# Designing a minibinder for a Deinococcus nitroreductase

A single tyrosine is the only aromatic residue at this binding site, which otherwise mixes charged and small nonpolar side chains. The target is a putative NAD(P)H nitroreductase from Deinococcus, possibly one domain of it, and the binder has 80 residues.

Target: MTTLDAAFPPAALTVLDVIRARRTVDIGLLKPDAVPRDVVEAILEAGIWAPNHGRTEPWRFTVFTGAGRARLAEVFAQAYAAGSAPDRDSEPALEAQRARAWRAPLWISLELHMPEKPKMPEWEEQAALACAAQNMWLAATAFGLVGKWVSGPVMVSPVAAQALGAPKLMGLLVLGYPAAGLPSVSRAPLADKITWVE

Starting binder: MSEFDFEKNTEESRAAARDLIKEIDDLLEELDEDDKEIMSGGKAQVKQLIKGGGTDEVYDEAKKDVETFKKILEKKRRKQ

A model of the two together, with the target as the first chain:
């Protein structure tokens, strides 16, 4: 967005600014400060306005904050220990996995809940949940938060999903206030990714 | 407990942080994804020490994790 685009409506510029400002940040760079409950609720509300074919609303969220992160720490350790690689059950390794939950003030699970009688292919329900996650992240960005959509093997594990009472887990959205200035980012030229058919 | 007093941000403390980052980078080439995420977060925090933005606890925690994952990789190699 440049000053040459100043003719755009203010609302459009605001939305574009928030989209450009959204950043992935390592969880080690999040402040421990609690995210206010009303902000968390606004973030979650943004998620449910995502498009979802057939209006299936295939999203459920479990929110971990404060002391509640102890439960998430246990979920991480259980899921890690169940992995196929050897020696995942040593106490130092399990402690490192538990510590992850305490590295951020706010964790929101991204749980895929398909209707009992499927109306849409699973990929469309996954896309709907991804749209919900992106909406939530944009809303969080507008509140000054940064974070990460974590989706490594522990974070999408059937063991982790079962521990949360969810049929399927598509990772977690991890959010907090930034502890440090953020590096510059850029994108490859948009023109290379467009074909106009006029 | 760290010997380097990172709150003072001396050249000695910055050098220790750089050495730890090198150890982390070596591990990142071999770790599986769950372990990589832990060490990537630790690396990001250790980089802040070089800029004067951290404490001895940050260094100590990252060093502890490095030792843990070195042991895991060592056991993995023995088992093939």
């Amino acid at each position: 967005m440049t000053t040459l685009d100043a003719a755009f409506p203010p609302a459009a510029l605001t939305v574009l600014d928030v989209i450009r400002a959204r950043r992935t940040v390592d969880i080690g760079l999040l402040k421990p400060d609690a995210v206010p409950r009303d902000v968390v609720e606004a973030i979650l509300e943004a998620g449910i306005w995502a498009p979802n074919h057939g209006r299936t609303e295939p999203w459920r969220f479990t929110v971990f904050t404060g002391a509640g992160r102890a439960r998430l720490a246990e979920v991480f350790a259980q899921a890690y220990a169940a992995g196929s690689a050897p020696d995942r059950d040593s106490e130092p390794a399990l402690e490192a996995q538990r510590a992850r939950a305490w590295r951020a003030p706010l964790w929101i699970s991204l749980e895929l809940h398909m209707p009992e009688k499927p109306k849409m292919p699973e990929w469309e329900e996954q896309a709907a949940l991804a749209c919900a996650a992106q909406n939530m992240w944009l809303a969080a960005t507008a509140f000054g938060l940064v974070g990460k959509w974590v989706s490594g093997p522990v974070m999408v594990s059937p063991v982790a999903a079962q521990a949360l009472g969810a049929p399927k887990l598509m990772g977690l959205l991890v959010l907090g206030y930034p502890a440090a200035g953020l590096p510059s980012v850029s994108r490859a030229p948009l023109a290379d990714k467009i074909t106009w058919v006029e | 407990m760290s010997e380097f007093d990172f709150e003072k941000n001396t050249e000695e403390s910055r050098a220790a942080a750089r050495d730890l980052i090198k150890e982390i980078d070596d591990l990142l080439e071999e770790l599986d994804e769950d372990d990589k995420e832990i060490m990537s977060g630790g690396k990001a925090q250790v980089k802040q020490l070089i800029k004067g933005g951290g404490t001895d606890e940050v260094y100590d925690e990252a060093k502890k994790d490095v030792e843990t994952f070195k042991k895991i990789l060592e056991k993995k190699r023995r088992k093939q």

Every structure and binding outcome here is computed rather than measured. Each mutant is made from, and compared with, the best design so far. Substitutions are in the binder, and the partners they contact belong to the target. Binder position 32 lies in a loop, positions 33 to 48 in helix 2, and positions 61 to 79 in helix 3.

## 1. Positions 68 and 72

What follows from changing threonine 68 to valine and isoleucine 72 to methionine? Thr68 rests against Pro92 and Ala93, while Ile72 only grazes Tyr80, Asp87 and Ala93.

The pair is predicted to be beneficial and is carried forward. Val68 keeps Pro92, Met72 settles against Asp87 and Ala93, and binder Asp35 gains a hydrogen bond to Gln97. Methionine's longer reach may help, though either substitution could be responsible.

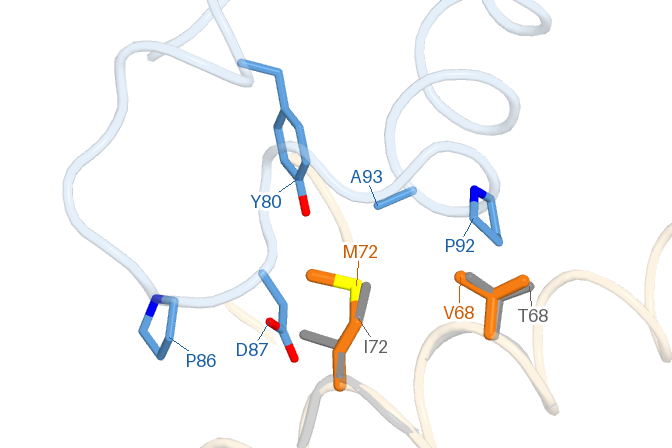
Threonine 68 to valine and isoleucine 72 to methionine near Asp87, Pro92 and Ala93, with old side chains gray, new ones orange and target residues blue. Here and below, any dashes link polar atoms that lie close in one sampled model; the text goes by what most predictions agree on, which may be fewer bonds.

## 2. Positions 38 and 41

How does the binder fare with isoleucine 38 to valine and glycine 41 to serine? Ile38 lies against Ala96, Gln97 and Arg100; Gly41 hardly reaches Asp26 and Gly28.

This mutant ranks better and becomes the best design so far. Val38 retains Ala96 and Arg100, while Ser41 hydrogen-bonds to Asp26 and leans on Arg103. The added hydroxyl plausibly contributes, but its effect is not isolated.

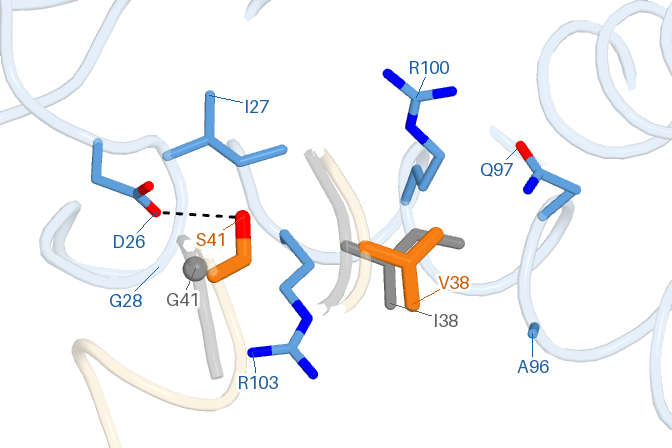
Isoleucine 38 to valine and glycine 41 to serine, with Asp26, Ala96, Arg100 and Arg103.

## 3. Positions 41 and 72

What about serine 41 to valine with methionine 72 to arginine? Ser41 bonds to Asp26, and Met72 now touches Asp87, Arg88 and Ala93.

The result is a large predicted loss. Val41 meets Ile27 and Arg103 but cannot bond to Asp26. Arg72 trades methionine's packing for hydrogen bonds to Tyr80 and the Pro86 backbone, which apparently do not cover the combined cost.

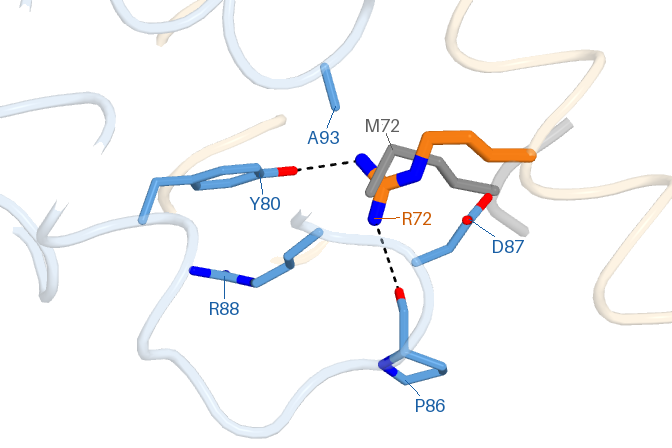
Methionine 72 to arginine, with Tyr80, Pro86, Asp87 and Arg88.

## 4. Positions 34 and 35

What happens with aspartate 34 to glutamate and aspartate 35 to leucine? Asp34 forms salt bridges with Arg88 and Arg100, bonds to the Val154 backbone, and nestles against Tyr80, Pro153 and Val154. Asp35 hydrogen-bonds to Tyr80 and Gln97.

The mutant scores far below the best design so far. Glu34 keeps most contacts but loses Arg88; Leu35 touches Tyr80 and Ala93 but forfeits both hydrogen bonds. This polar network probably needs precise geometry.

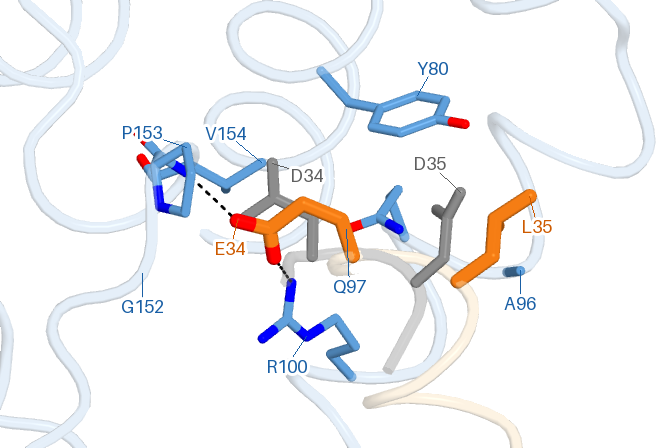
Aspartate 34 to glutamate and aspartate 35 to leucine, with Tyr80, Gln97, Arg100 and Val154.

## 5. Positions 32 and 72

What do aspartate 32 to alanine and methionine 72 to leucine do? Asp32 forms a salt bridge with Arg88, which Met72 also touches.

Together they are predicted to be deleterious. Ala32 has no lasting partner, and Leu72 keeps only Asp87 and Ala93. Both let go of Arg88, a likely cause.

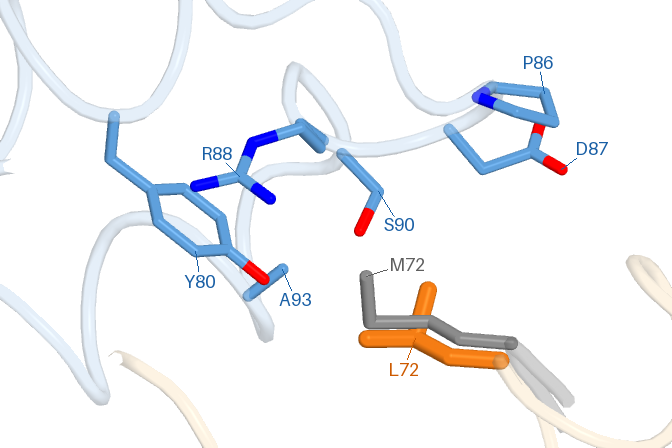
Methionine 72 to leucine, with Asp87, Arg88 and Ala93.

## 6. Positions 34 and 38

How does aspartate 34 to glutamate fare alongside valine 38 to threonine? Asp34 bridges Arg88 and Arg100; Val38 sits against Ala96 and Arg100.

This mutant ranks far worse. Glu34 retains only packing with Pro153 and Val154. Thr38 leaves Ala96 and bonds to Gln97 and Arg103, seemingly too little to replace two salt bridges.

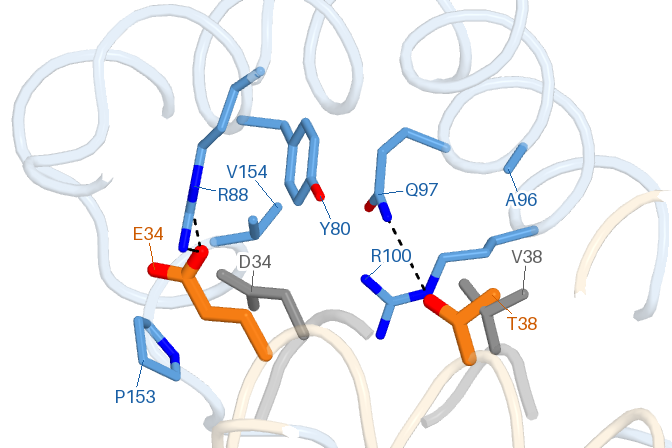
Aspartate 34 to glutamate and valine 38 to threonine, with Arg88, Gln97 and Arg100.

## 7. Positions 34 and 38

And aspartate 34 to glutamate with valine 38 to isoleucine? The original residues share Arg100, with Asp34 also reaching Arg88 and Val38 touching Ala96.

A large loss is predicted. Ile38 adds contact with Gln97, but Glu34 misses Arg88, as in every glutamate mutant. The extra methylene may misplace the charge.

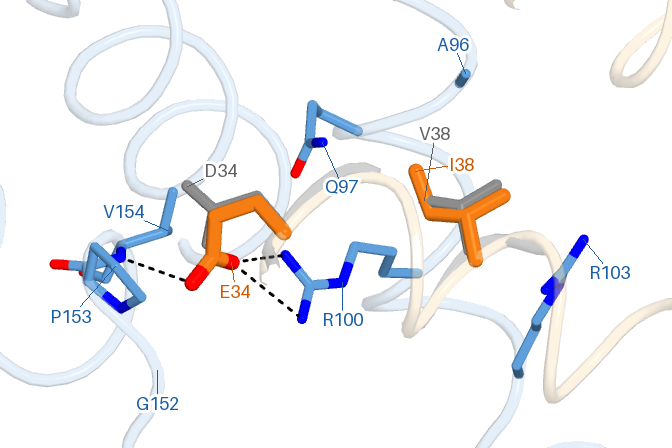
Aspartate 34 to glutamate and valine 38 to isoleucine, with Gln97, Arg100 and Val154.

## 8. Positions 34 and 44

What comes of aspartate 34 to asparagine and alanine 44 to lysine? Asp34 pairs with two arginines, and Ala44 lies against Asp26 and Leu29.

The mutant ranks far worse, and its placement on the target is too uncertain to read contacts. Losing the charge at 34 or crowding position 44 could be responsible.

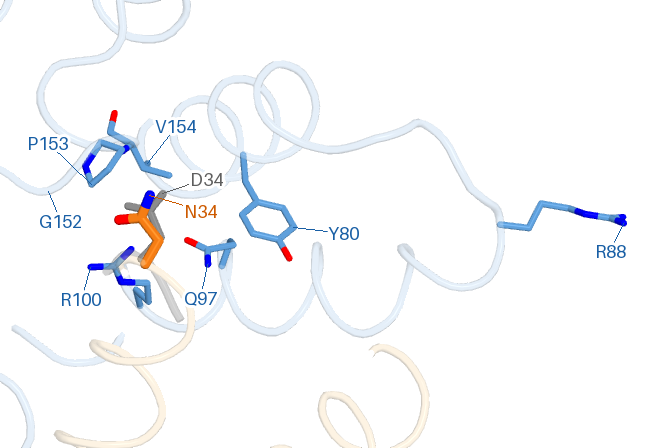
Aspartate 34 to asparagine, with Tyr80, Arg88 and Arg100.

## 9. Positions 38 and 72

What if valine 38 to isoleucine accompanies methionine 72 to isoleucine? Val38 touches Ala96 and Arg100; Met72 spans Asp87, Arg88 and Ala93.

Restoring these starting residues is predicted to be deleterious. Ile38 regains Gln97, but Ile72 only brushes the target, and binder Glu61 loses its salt bridge with Arg103. Looser packing at 72 is a plausible cause.

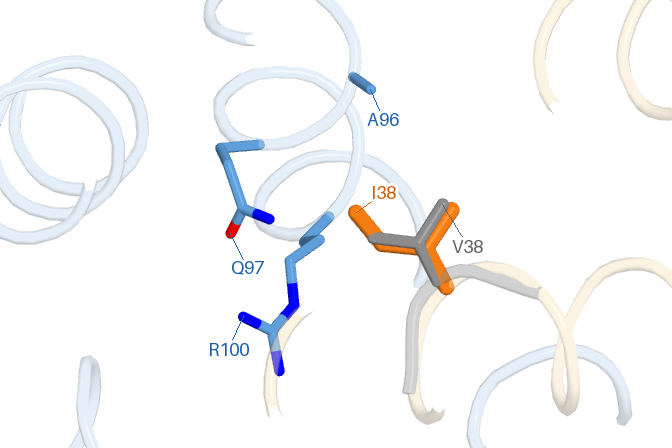
Valine 38 to isoleucine, with Ala96, Gln97 and Arg100.

## 10. Positions 37 and 76

What is the effect of glutamate 37 to isoleucine and lysine 76 to asparagine? Glu37 forms a salt bridge with Lys148, while Lys76 skims Pro86.

The pair scores far below the best design so far. Ile37 rests on Arg100 and Asn76 on Pro86, but the Lys148 bridge disappears. A nonpolar residue probably suits these positive neighbours poorly.

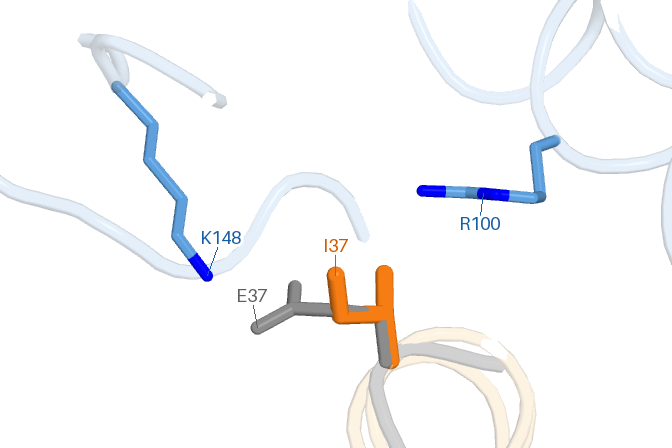
Glutamate 37 to isoleucine, with Arg100 and Lys148.

## 11. Positions 41 and 72

How do serine 41 to aspartate and methionine 72 to isoleucine compare? Ser41 bonds to Asp26, and Met72 lies against Asp87, Arg88 and Ala93.

The mutant ranks worse. Asp41 bonds to the Ile27 backbone but brings its negative charge close to Asp26, while Ile72 makes little contact. Repulsion and poor packing may both matter.

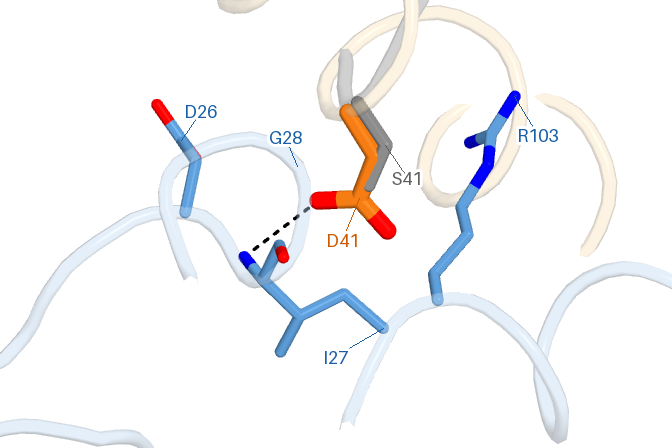
Serine 41 to aspartate, with Asp26, Ile27 and Arg103.

## 12. Positions 72 and 75

What results from methionine 72 to glutamine and lysine 75 to glutamate? Both original residues touch Asp87, Lys75 through a salt bridge.

The outcome is a predicted loss. Gln72 swaps packing for a hydrogen bond to Tyr80, Glu75 finds no stable partner, and binder Asp32 releases Arg88. The hold on this target loop appears to loosen.

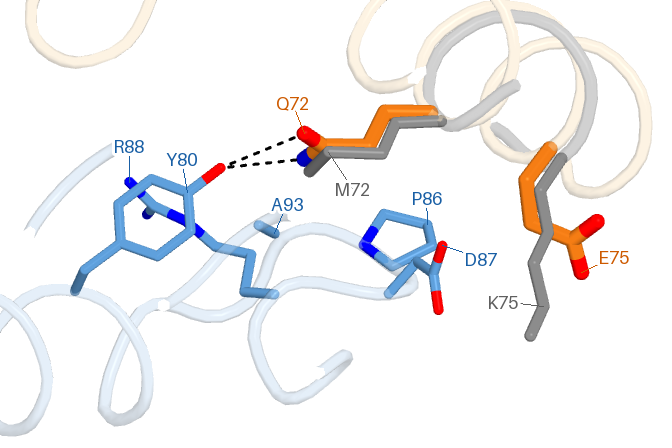
Methionine 72 to glutamine and lysine 75 to glutamate, with Tyr80, Asp87 and Arg88.

## 13. Positions 34 and 65

What about aspartate 34 to tyrosine and aspartate 65 to valine? Asp34 engages Arg88, Arg100 and the Val154 backbone; Asp65 scarcely meets Ala96.

These substitutions are predicted to be strongly deleterious. Val65 remains peripheral. Tyr34 packs broadly, reaching Gly83, but loses both salt bridges and the backbone bond, suggesting that bulk cannot replace them.

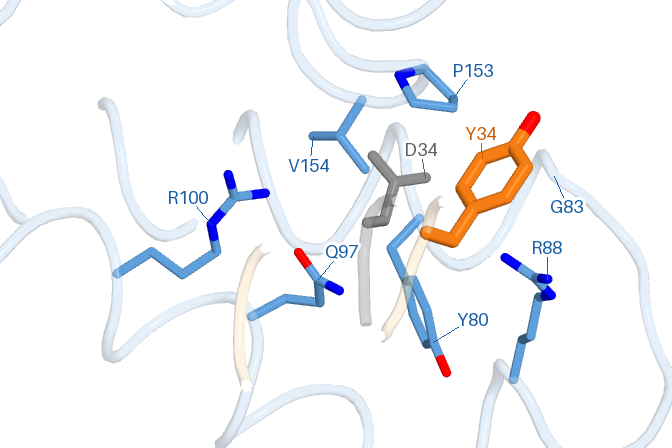
Aspartate 34 to tyrosine, with Tyr80, Gly83, Arg88 and Arg100.

## 14. Positions 33 and 34

How does glutamate 33 to asparagine combine with aspartate 34 to serine? Glu33 covers Gly152 and Pro153, beside Asp34 and its two salt bridges.

The mutant ranks far worse. Asn33 retains only Pro153, and Ser34 only Tyr80. These shorter, neutral residues probably lack the necessary reach and charge.

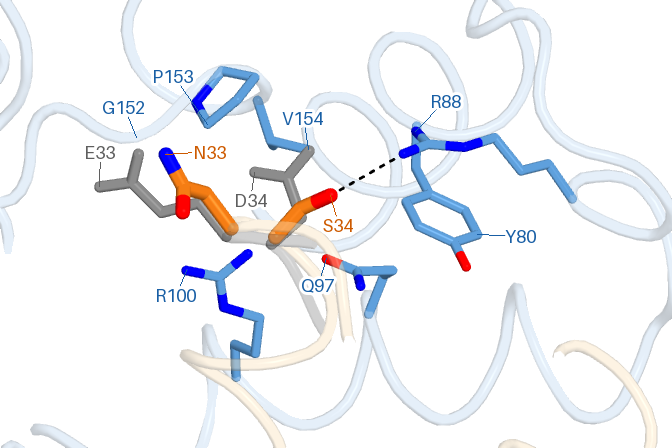
Glutamate 33 to asparagine and aspartate 34 to serine, with Tyr80, Arg88, Arg100 and Pro153.

## 15. Positions 33 and 35

What follows from glutamate 33 to leucine and aspartate 35 to glutamate? Glu33 lies on Gly152 and Pro153, while Asp35 bonds to Tyr80 and Gln97.

The predicted loss is large. No reliable binding arrangement emerges, so contacts cannot explain it.

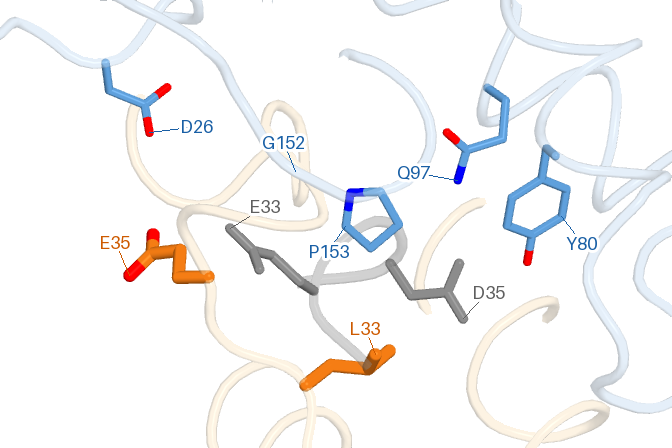
Glutamate 33 to leucine and aspartate 35 to glutamate, overlaid on the earlier design's pose, with Tyr80, Gln97 and Pro153.

## What the target wants

Mutant 2 is the overall best, carrying Val38, Ser41, Val68 and Met72. It ranks far better than the start, with a confidently predicted interface.

Final binder: MSEFDFEKNTEESRAAARDLIKEIDDLLEELDEDDKEVMSSGKAQVKQLIKGGGTDEVYDEAKKDVEVFKKMLEKKRRKQ

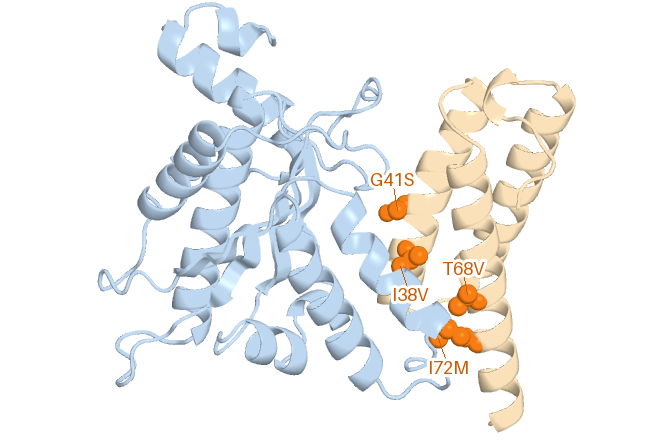
The final complex, with the target pale blue, the binder pale orange and side chains that differ from the start as orange spheres.

Because substitutions came in pairs, individual preferences remain inferences. The predictions favor an acidic stretch entering helix 2, centred on binder Asp34, which engages the target's Arg88, Arg100 and Val154 backbone. Every mutant replacing it ranks far worse. Around it, they favor Asp32 facing Arg88, Glu33 against Pro153, Asp35 bonding to Tyr80 and Gln97, and Glu37 facing Lys148.

Elsewhere, they favor compact valines at 38 and 68, a small hydrogen-bond donor at 41 for Asp26, flexible methionine at 72, and a positive charge at 75 for Asp87. They disfavor lengthening the aspartates at 34 and 35, neutralizing the acidic stretch, placing negative charge beside Asp26 or Asp87, and putting branched or polar side chains at 72.